# Shaping a nanobody against a single-stranded DNA-binding protein

The target is a single-stranded DNA-binding protein from Pseudomonadaceae: MAFNLRIKITSTDVEVKSGTNARGPWEIREQEAYMFKSGDEFPEKIIIALGKEAPAYEPGMYELDEKSIYVGKFKQPQLSMRLRPVAAAAQQQKAS

The starting nanobody is: QVQLQESGGGLVQPGGSLRLSCAASGSDYPPYDMGWYRQTPGNQRELVATINSDGGISYADSLKGRFTISRENAENTVYLQMNSLKPEDTAIYYCKYLAPLFINIMLLYWGQGTQVTVSS

Predicted starting complex, target first:
Amino acid sequence: MAFNLRIKITSTDVEVKSGTNARGPWEIREQEAYMFKSGDEFPEKIIIALGKEAPAYEPGMYELDEKSIYVGKFKQPQLSMRLRPVAAAAQQQKAS
Amino acid sequence: QVQLQESGGGLVQPGGSLRLSCAASGSDYPPYDMGWYRQTPGNQRELVATINSDGGISYADSLKGRFTISRENAENTVYLQMNSLKPEDTAIYYCKYLAPLFINIMLLYWGQGTQVTVSS
Repeated sequence: MAFNLRIKITSTDVEVKSGTNARGPWEIREQEAYMFKSGDEFPEKIIIALGKEAPAYEPGMYELDEKSIYVGKFKQPQLSMRLRPVAAAAQQQKAS
Repeated sequence: QVQLQESGGGLVQPGGSLRLSCAASGSDYPPYDMGWYRQTPGNQRELVATINSDGGISYADSLKGRFTISRENAENTVYLQMNSLKPEDTAIYYCKYLAPLFINIMLLYWGQGTQVTVSS
């Protein structure tokens, strides 16, 4: 129980924000989720910025993948959240 | 913890103008973006306008030209100038604040909302 961060996805809806700046058109794709930390009674609402070609996450419960930690440009650890389904939640979400 | 103070709502006649403001405090970091959404009873909140840290702006297409979002840099304050108001603009207007947490994850904060009523 040392680290217990869970992400709940409840919808595949994606909000797309876009415009044009001096470098040309830009687009940002955002998905809502809920973050549960160990010891918290209630989740915090979060926004996940999706990669340009990444599909929206399917509804379900997720945890951090260890690949979320990487060495950045200045040789220090950085965190870019990478999610994987929780095994029990993934089985529950695989209803055909 | 981010606190949002919204102001500027009220009752206005059709054709009138209002300026909403939202001041954010309690964050050590600038926001990823801030913006305005609105909601009528029985409907989902809808986007009105957002402004990101680069100054990039997005509007709902139906509101472009009548509403203008702007930001006061040093104060984490955004404004919504609403011109040529119509009865269908009657709604609760909510400030949205996205606080960076990870590179690809932001914490979402909503204001309590300010009522805008357009009526003769």

Residues are numbered sequentially along each chain, without an antibody numbering scheme. All structures and binding effects here are computed, not measured.

The site centres on a target strand whose K45, I47 and A49 form backbone hydrogen bonds with L108, M106 and N104 in the binder's CDR3. Nearby, binder D33 and K96 form salt bridges with target K17 and E15, respectively, while CDR2 lies against target W26.

Each step mutates the parent sequence, meaning the best design so far. Mutations carry forward only when the prediction improves.

## The paired strand and its surroundings

Step 1 is N104Y, and the predicted binding is greatly weakened relative to the parent sequence. Besides pairing with target A49, the asparagine rests against target S80 and M81 and hydrogen bonds to the latter's backbone. The variant cannot be placed reliably on the target, perhaps because the ring lacks room.

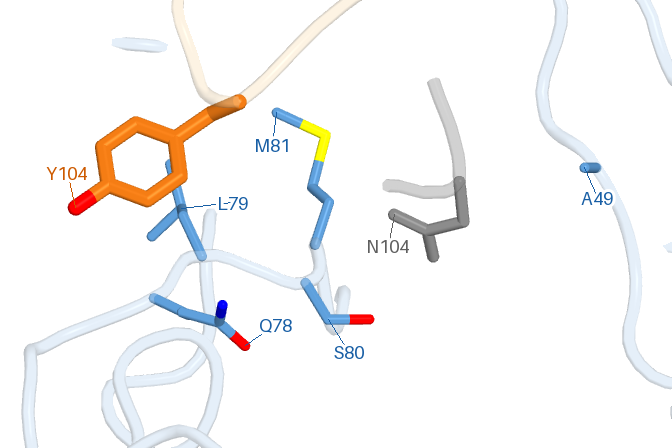
N104Y is overlaid on the parent pose near target A49, S80 and M81, with the old side chain gray, the new one orange and target residues blue. Throughout, dashed lines are the polar contacts of just the one model drawn; the text follows the consensus of the predictions, so the two can differ.

In step 2, I57P reduces predicted binding. The isoleucine only grazes target S18, G19 and W26, and proline keeps no lasting contact, although binder I103 gains one with target Q78. Proline may restrict the CDR2 backbone unfavorably.

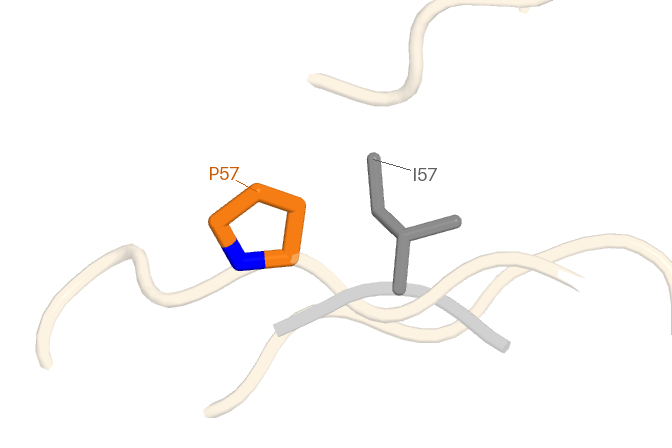
I57P is shown with no target residue close enough to draw.

Step 3, L98I, gives what is expected to be a worse binder. Both side chains lie against target I47, so the contacts do not explain the loss.

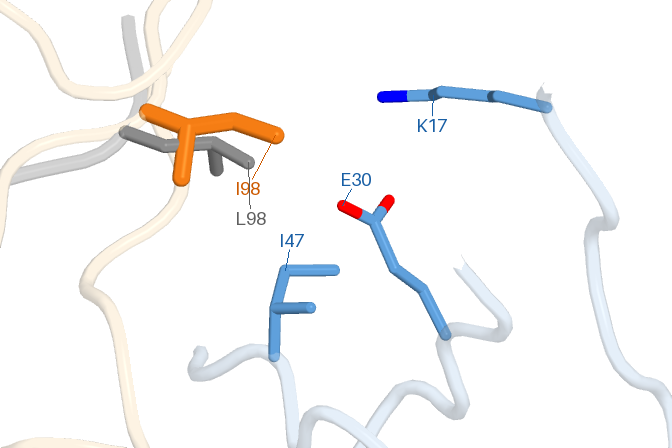
L98I is shown with target K17, E30 and I47.

For step 4, the model says I105W, M106W and L108W together severely weaken the interface. In the parent sequence, I105 nestles among target I46, I48 and M81, while M106 and L108 flank target I47. No dependable bound structure emerges, suggesting that these large rings crowd the paired strands.

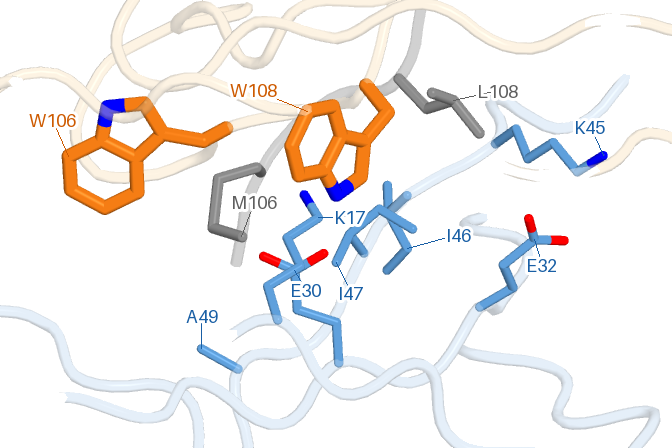
M106W and L108W are overlaid on the parent pose beside target K45, I47 and A49.

Step 5 combines S58D, K96R, L98I and L108M, making computed binding much weaker. The original residues engage target S18 and W26 from CDR2, and target E15, K45 and I47 from CDR3. The variant's placement is uncertain. L98I is unfavorable alone, but the other mutations' shares are unknown.

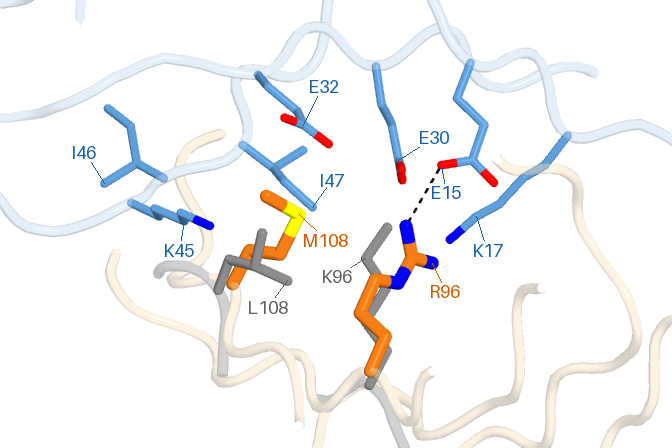
L108M and K96R are shown with target E15, K17, K45 and I47.

Where I105M, L107W and L108I are made in step 6, predicted affinity drops steeply. These positions line the target strand from E44 to I48, and the variant finds no convincing fit. All remain hydrophobic, so shape probably matters as well as greasiness.

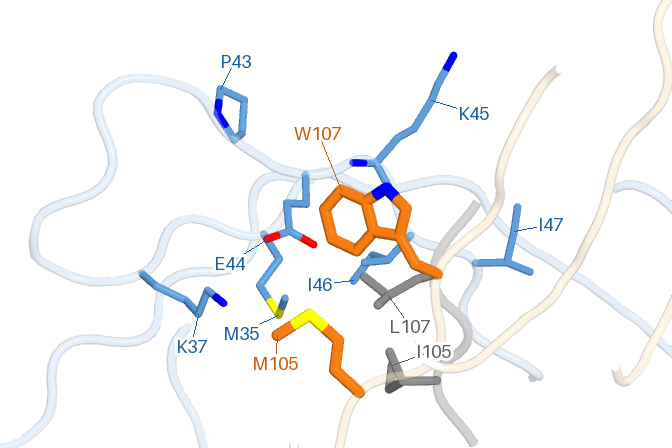
I105M and L107W are overlaid on the parent pose near target E44, K45 and I46.

## CDR2 beside target W26

Step 7 is S58A, and the prediction is improved binding relative to the parent sequence. Alanine gives up serine's hydrogen bond to the backbone of target S18 but stays against target W26. A small nonpolar group may suit that ring better than a hydroxyl, which must shed water to bind. S58A is carried forward.

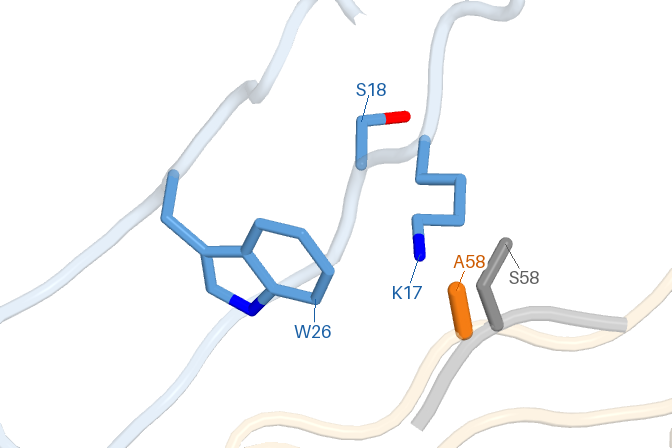
S58A is shown with target K17, S18 and W26.

In this new parent sequence, step 8's A58T sharply reduces predicted binding. Threonine restores the bond to target S18 and touches target K17, but loses target W26. Its branched side chain may fit poorly here. An added hydrogen bond does not guarantee a better interface.

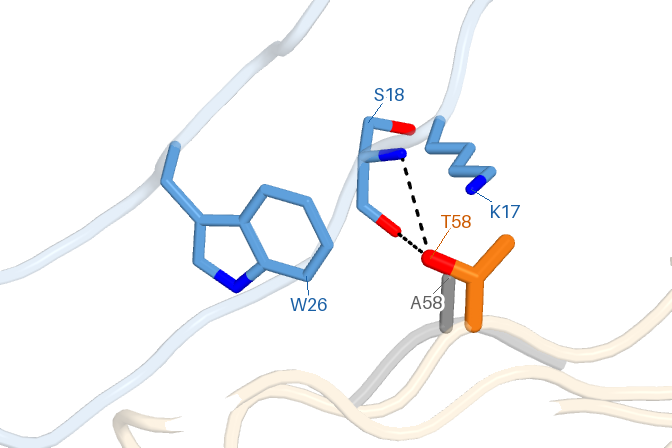
A58T is shown with target K17, S18 and W26.

## Across the CDR loops

Step 9 brings I57L, N104G and M106S, giving what is expected to be a better binder. L57 skims the same target residues as before. G104 and S106 retain their backbone bonds to target A49 and I47, while shedding side-chain contacts with target M81, I47 and A49.

Elsewhere, binder L47 gains contact with target K17, binder I103 loses a backbone bond to target L79, and binder I105 leaves target I48. Smaller side chains may let the strands settle together more easily, though no single mutation can take the credit. All three join the parent sequence.

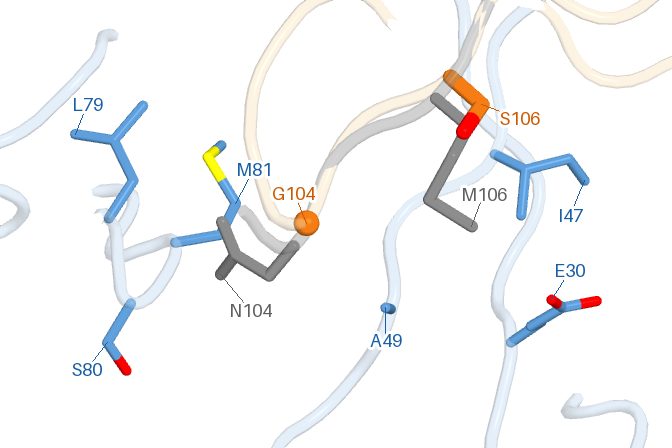
N104G and M106S are shown with target I47, A49 and M81.

For step 10, the model says A58F, F102G and L107N weaken the interface. F58 lies against target K17 and S18 instead of W26, G102 remains marginal to target L79, and N107 trades packing against target E44 for a hydrogen bond. Binder I103 gains contacts with target L79 and S80, while binder L101 loses target M35. Leaving W26 echoes A58T and may contribute.

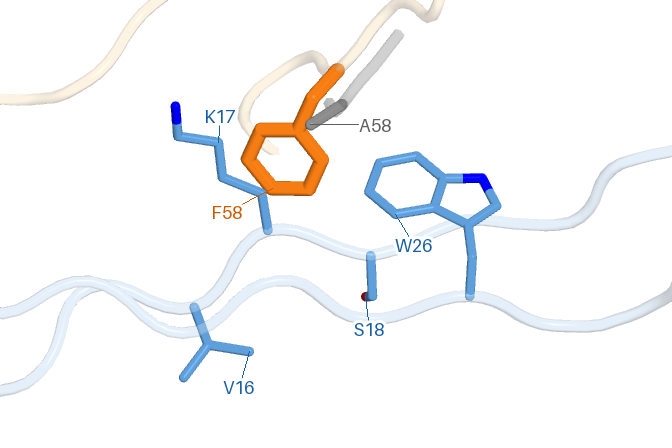
A58F is shown with target K17, S18 and W26.

In step 11, D33S, L57F and F102G make modelled binding weaker. S33 loses the salt bridge to target K17, F57 only brushes target W26, and G102 has no persistent contact. Binder T50 replaces binder L47 against K17, and binder I103 reaches target M81. The missing charge pair is a plausible cause, though it is not tested alone.

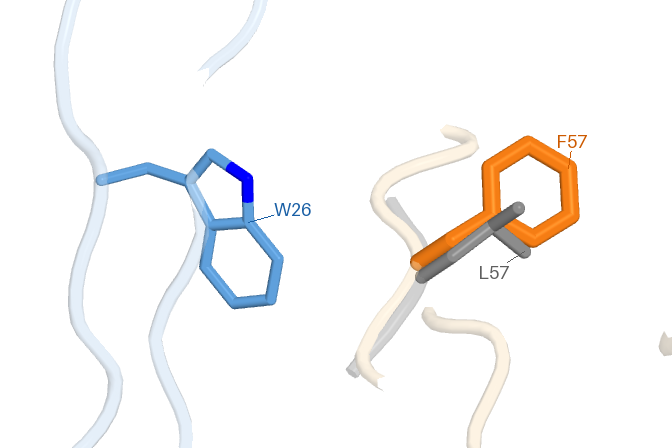
L57F is shown with target W26.

Where Y32S, T50L, L57F and S106F are made in step 12, predicted affinity slips. S32 loses faint contacts with target I28 and E30, and L50 takes over from binder L47 against target K17. F57 gains a backbone bond to target T20, while F106 keeps its bond to target I47 and adds packing there. These mostly added contacts do not explain the decline.

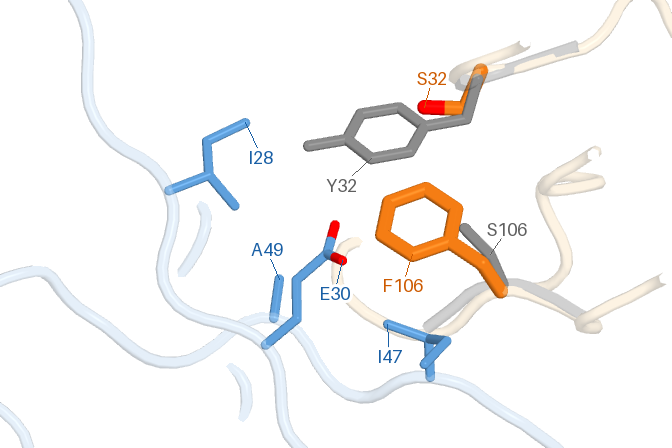
S106F and Y32S are shown with target I28, E30, I47 and A49.

## Around the CDR3 tip

Step 13 is G104Y, and binding is predicted to be greatly weakened relative to the parent sequence. Glycine pairs with target A49 through its backbone, whereas the tyrosine variant has no trustworthy bound arrangement. Tyrosine fares badly in place of either asparagine or glycine, which suggests limited space.

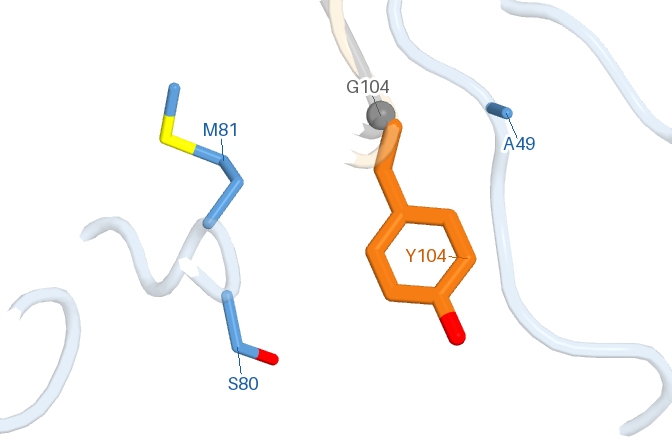
G104Y is shown with target A49, S80 and M81.

In step 14, D54S, A58H, G104L and L107M greatly reduce computed binding. The parent residues meet target N21 (lightly), W26, A49 and E44, respectively. The variant's contacts cannot be read reliably, but added bulk at binder positions 58 and 104 is a reasonable suspect.

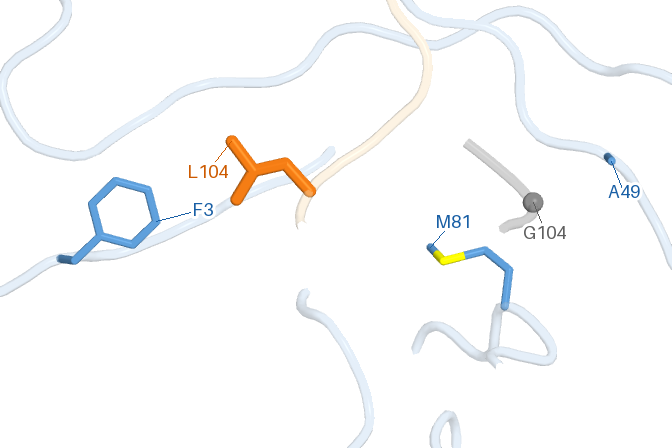
G104L is overlaid on the parent pose near target F3, A49 and M81.

Step 15, I103P, is expected to be a roughly neutral change. Proline stays against target L79 and adds a backbone bond with target M81, which binder F102 now also touches. The extra contacts bring no clear benefit, so the parent sequence keeps I103.

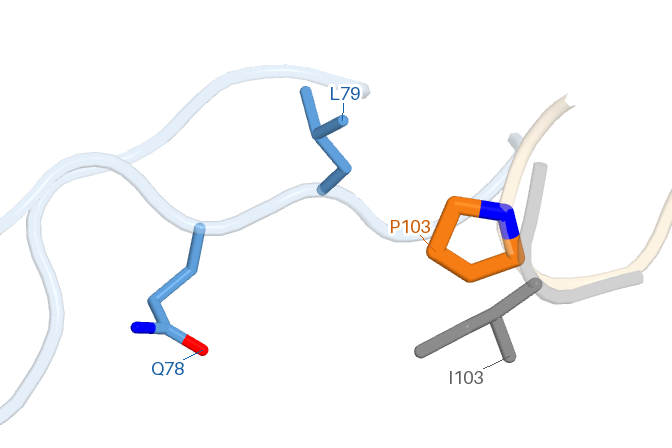
I103P is shown with target Q78 and L79.

For step 16, the model says Y29H, G56D, L101Y and F102Y strengthen the interface. Position 29 has no stable target contact before or after. Where glycine merely skirts target N21 and W26, D56 hydrogen bonds to the first and rests against the second. Y101 keeps target M35 and extends to target K37, while Y102 exchanges a faint touch on target L79 for packing against target L64.

Tyrosine's ring and polar tip may suit the partly exposed rim of a hydrophobic patch, but the individual contributions are unresolved. All four mutations are carried forward.

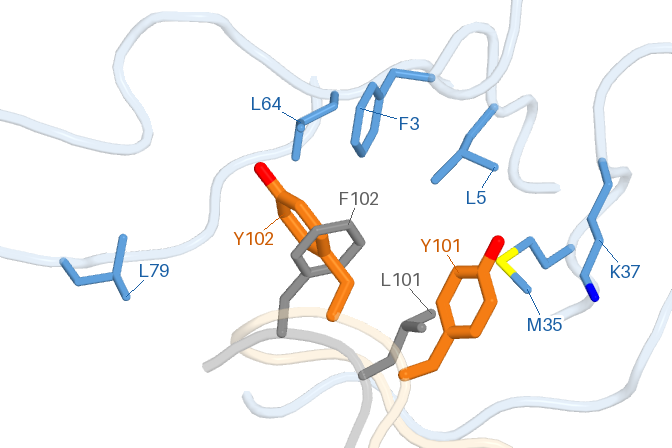
L101Y and F102Y are shown with target M35, K37, L64 and L79.

In step 17, L98I, Y101R, G104V and S106P make predicted binding far weaker. No reliable complex forms in the model, so the parent's contacts offer the only clues. Proline lacks the backbone NH for pairing with target I47, valine adds bulk beside target A49, and arginine could repel target K37. L98I is also unfavorable on its own in step 3.

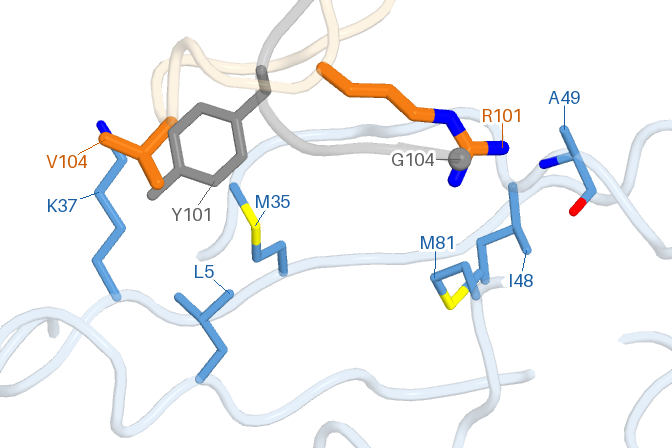
G104V and Y101R are overlaid on the parent pose near target M35, K37, A49 and M81.

## The whole interface

The best design comes from step 16 and is predicted to bind far better than the start, with a confidently modelled interface. It carries Y29H, G56D, I57L, S58A, L101Y, F102Y, N104G and M106S.

Its sequence is: QVQLQESGGGLVQPGGSLRLSCAASGSDHPPYDMGWYRQTPGNQRELVATINSDGDLAYADSLKGRFTISRENAENTVYLQMNSLKPEDTAIYYCKYLAPYYIGISLLYWGQGTQVTVSS

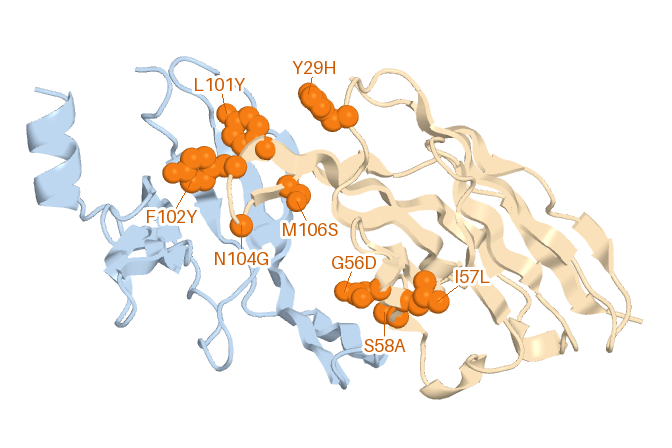
The final complex shows the target in pale blue and the binder in pale orange, with side chains that differ from the start as orange spheres.

The predictions favor a CDR3 that pairs with target A49, I47 and K45 through the backbone of binder positions 104, 106 and 108. Glycine at 104 and serine at 106 suffice, while binder L98, I103, I105, L107 and L108 supply nonpolar packing. Tyrosines at 101 and 102, favored as part of a group, cover target M35, K37 and L64.

Beside target W26, the preferred binder has a small alanine at 58, along with an aspartate at 56 that bonds to target N21. It also retains acidic D33 opposite target K17, and basic K96 and hydrogen-bonding Y37 opposite target E15.

The predictions argue against bulk at binder position 104, threonine at 58, isoleucine at 98, proline at 57 and clustered tryptophans along the paired strand. Overall, they favor side chains that fit the available space over those that simply add contacts.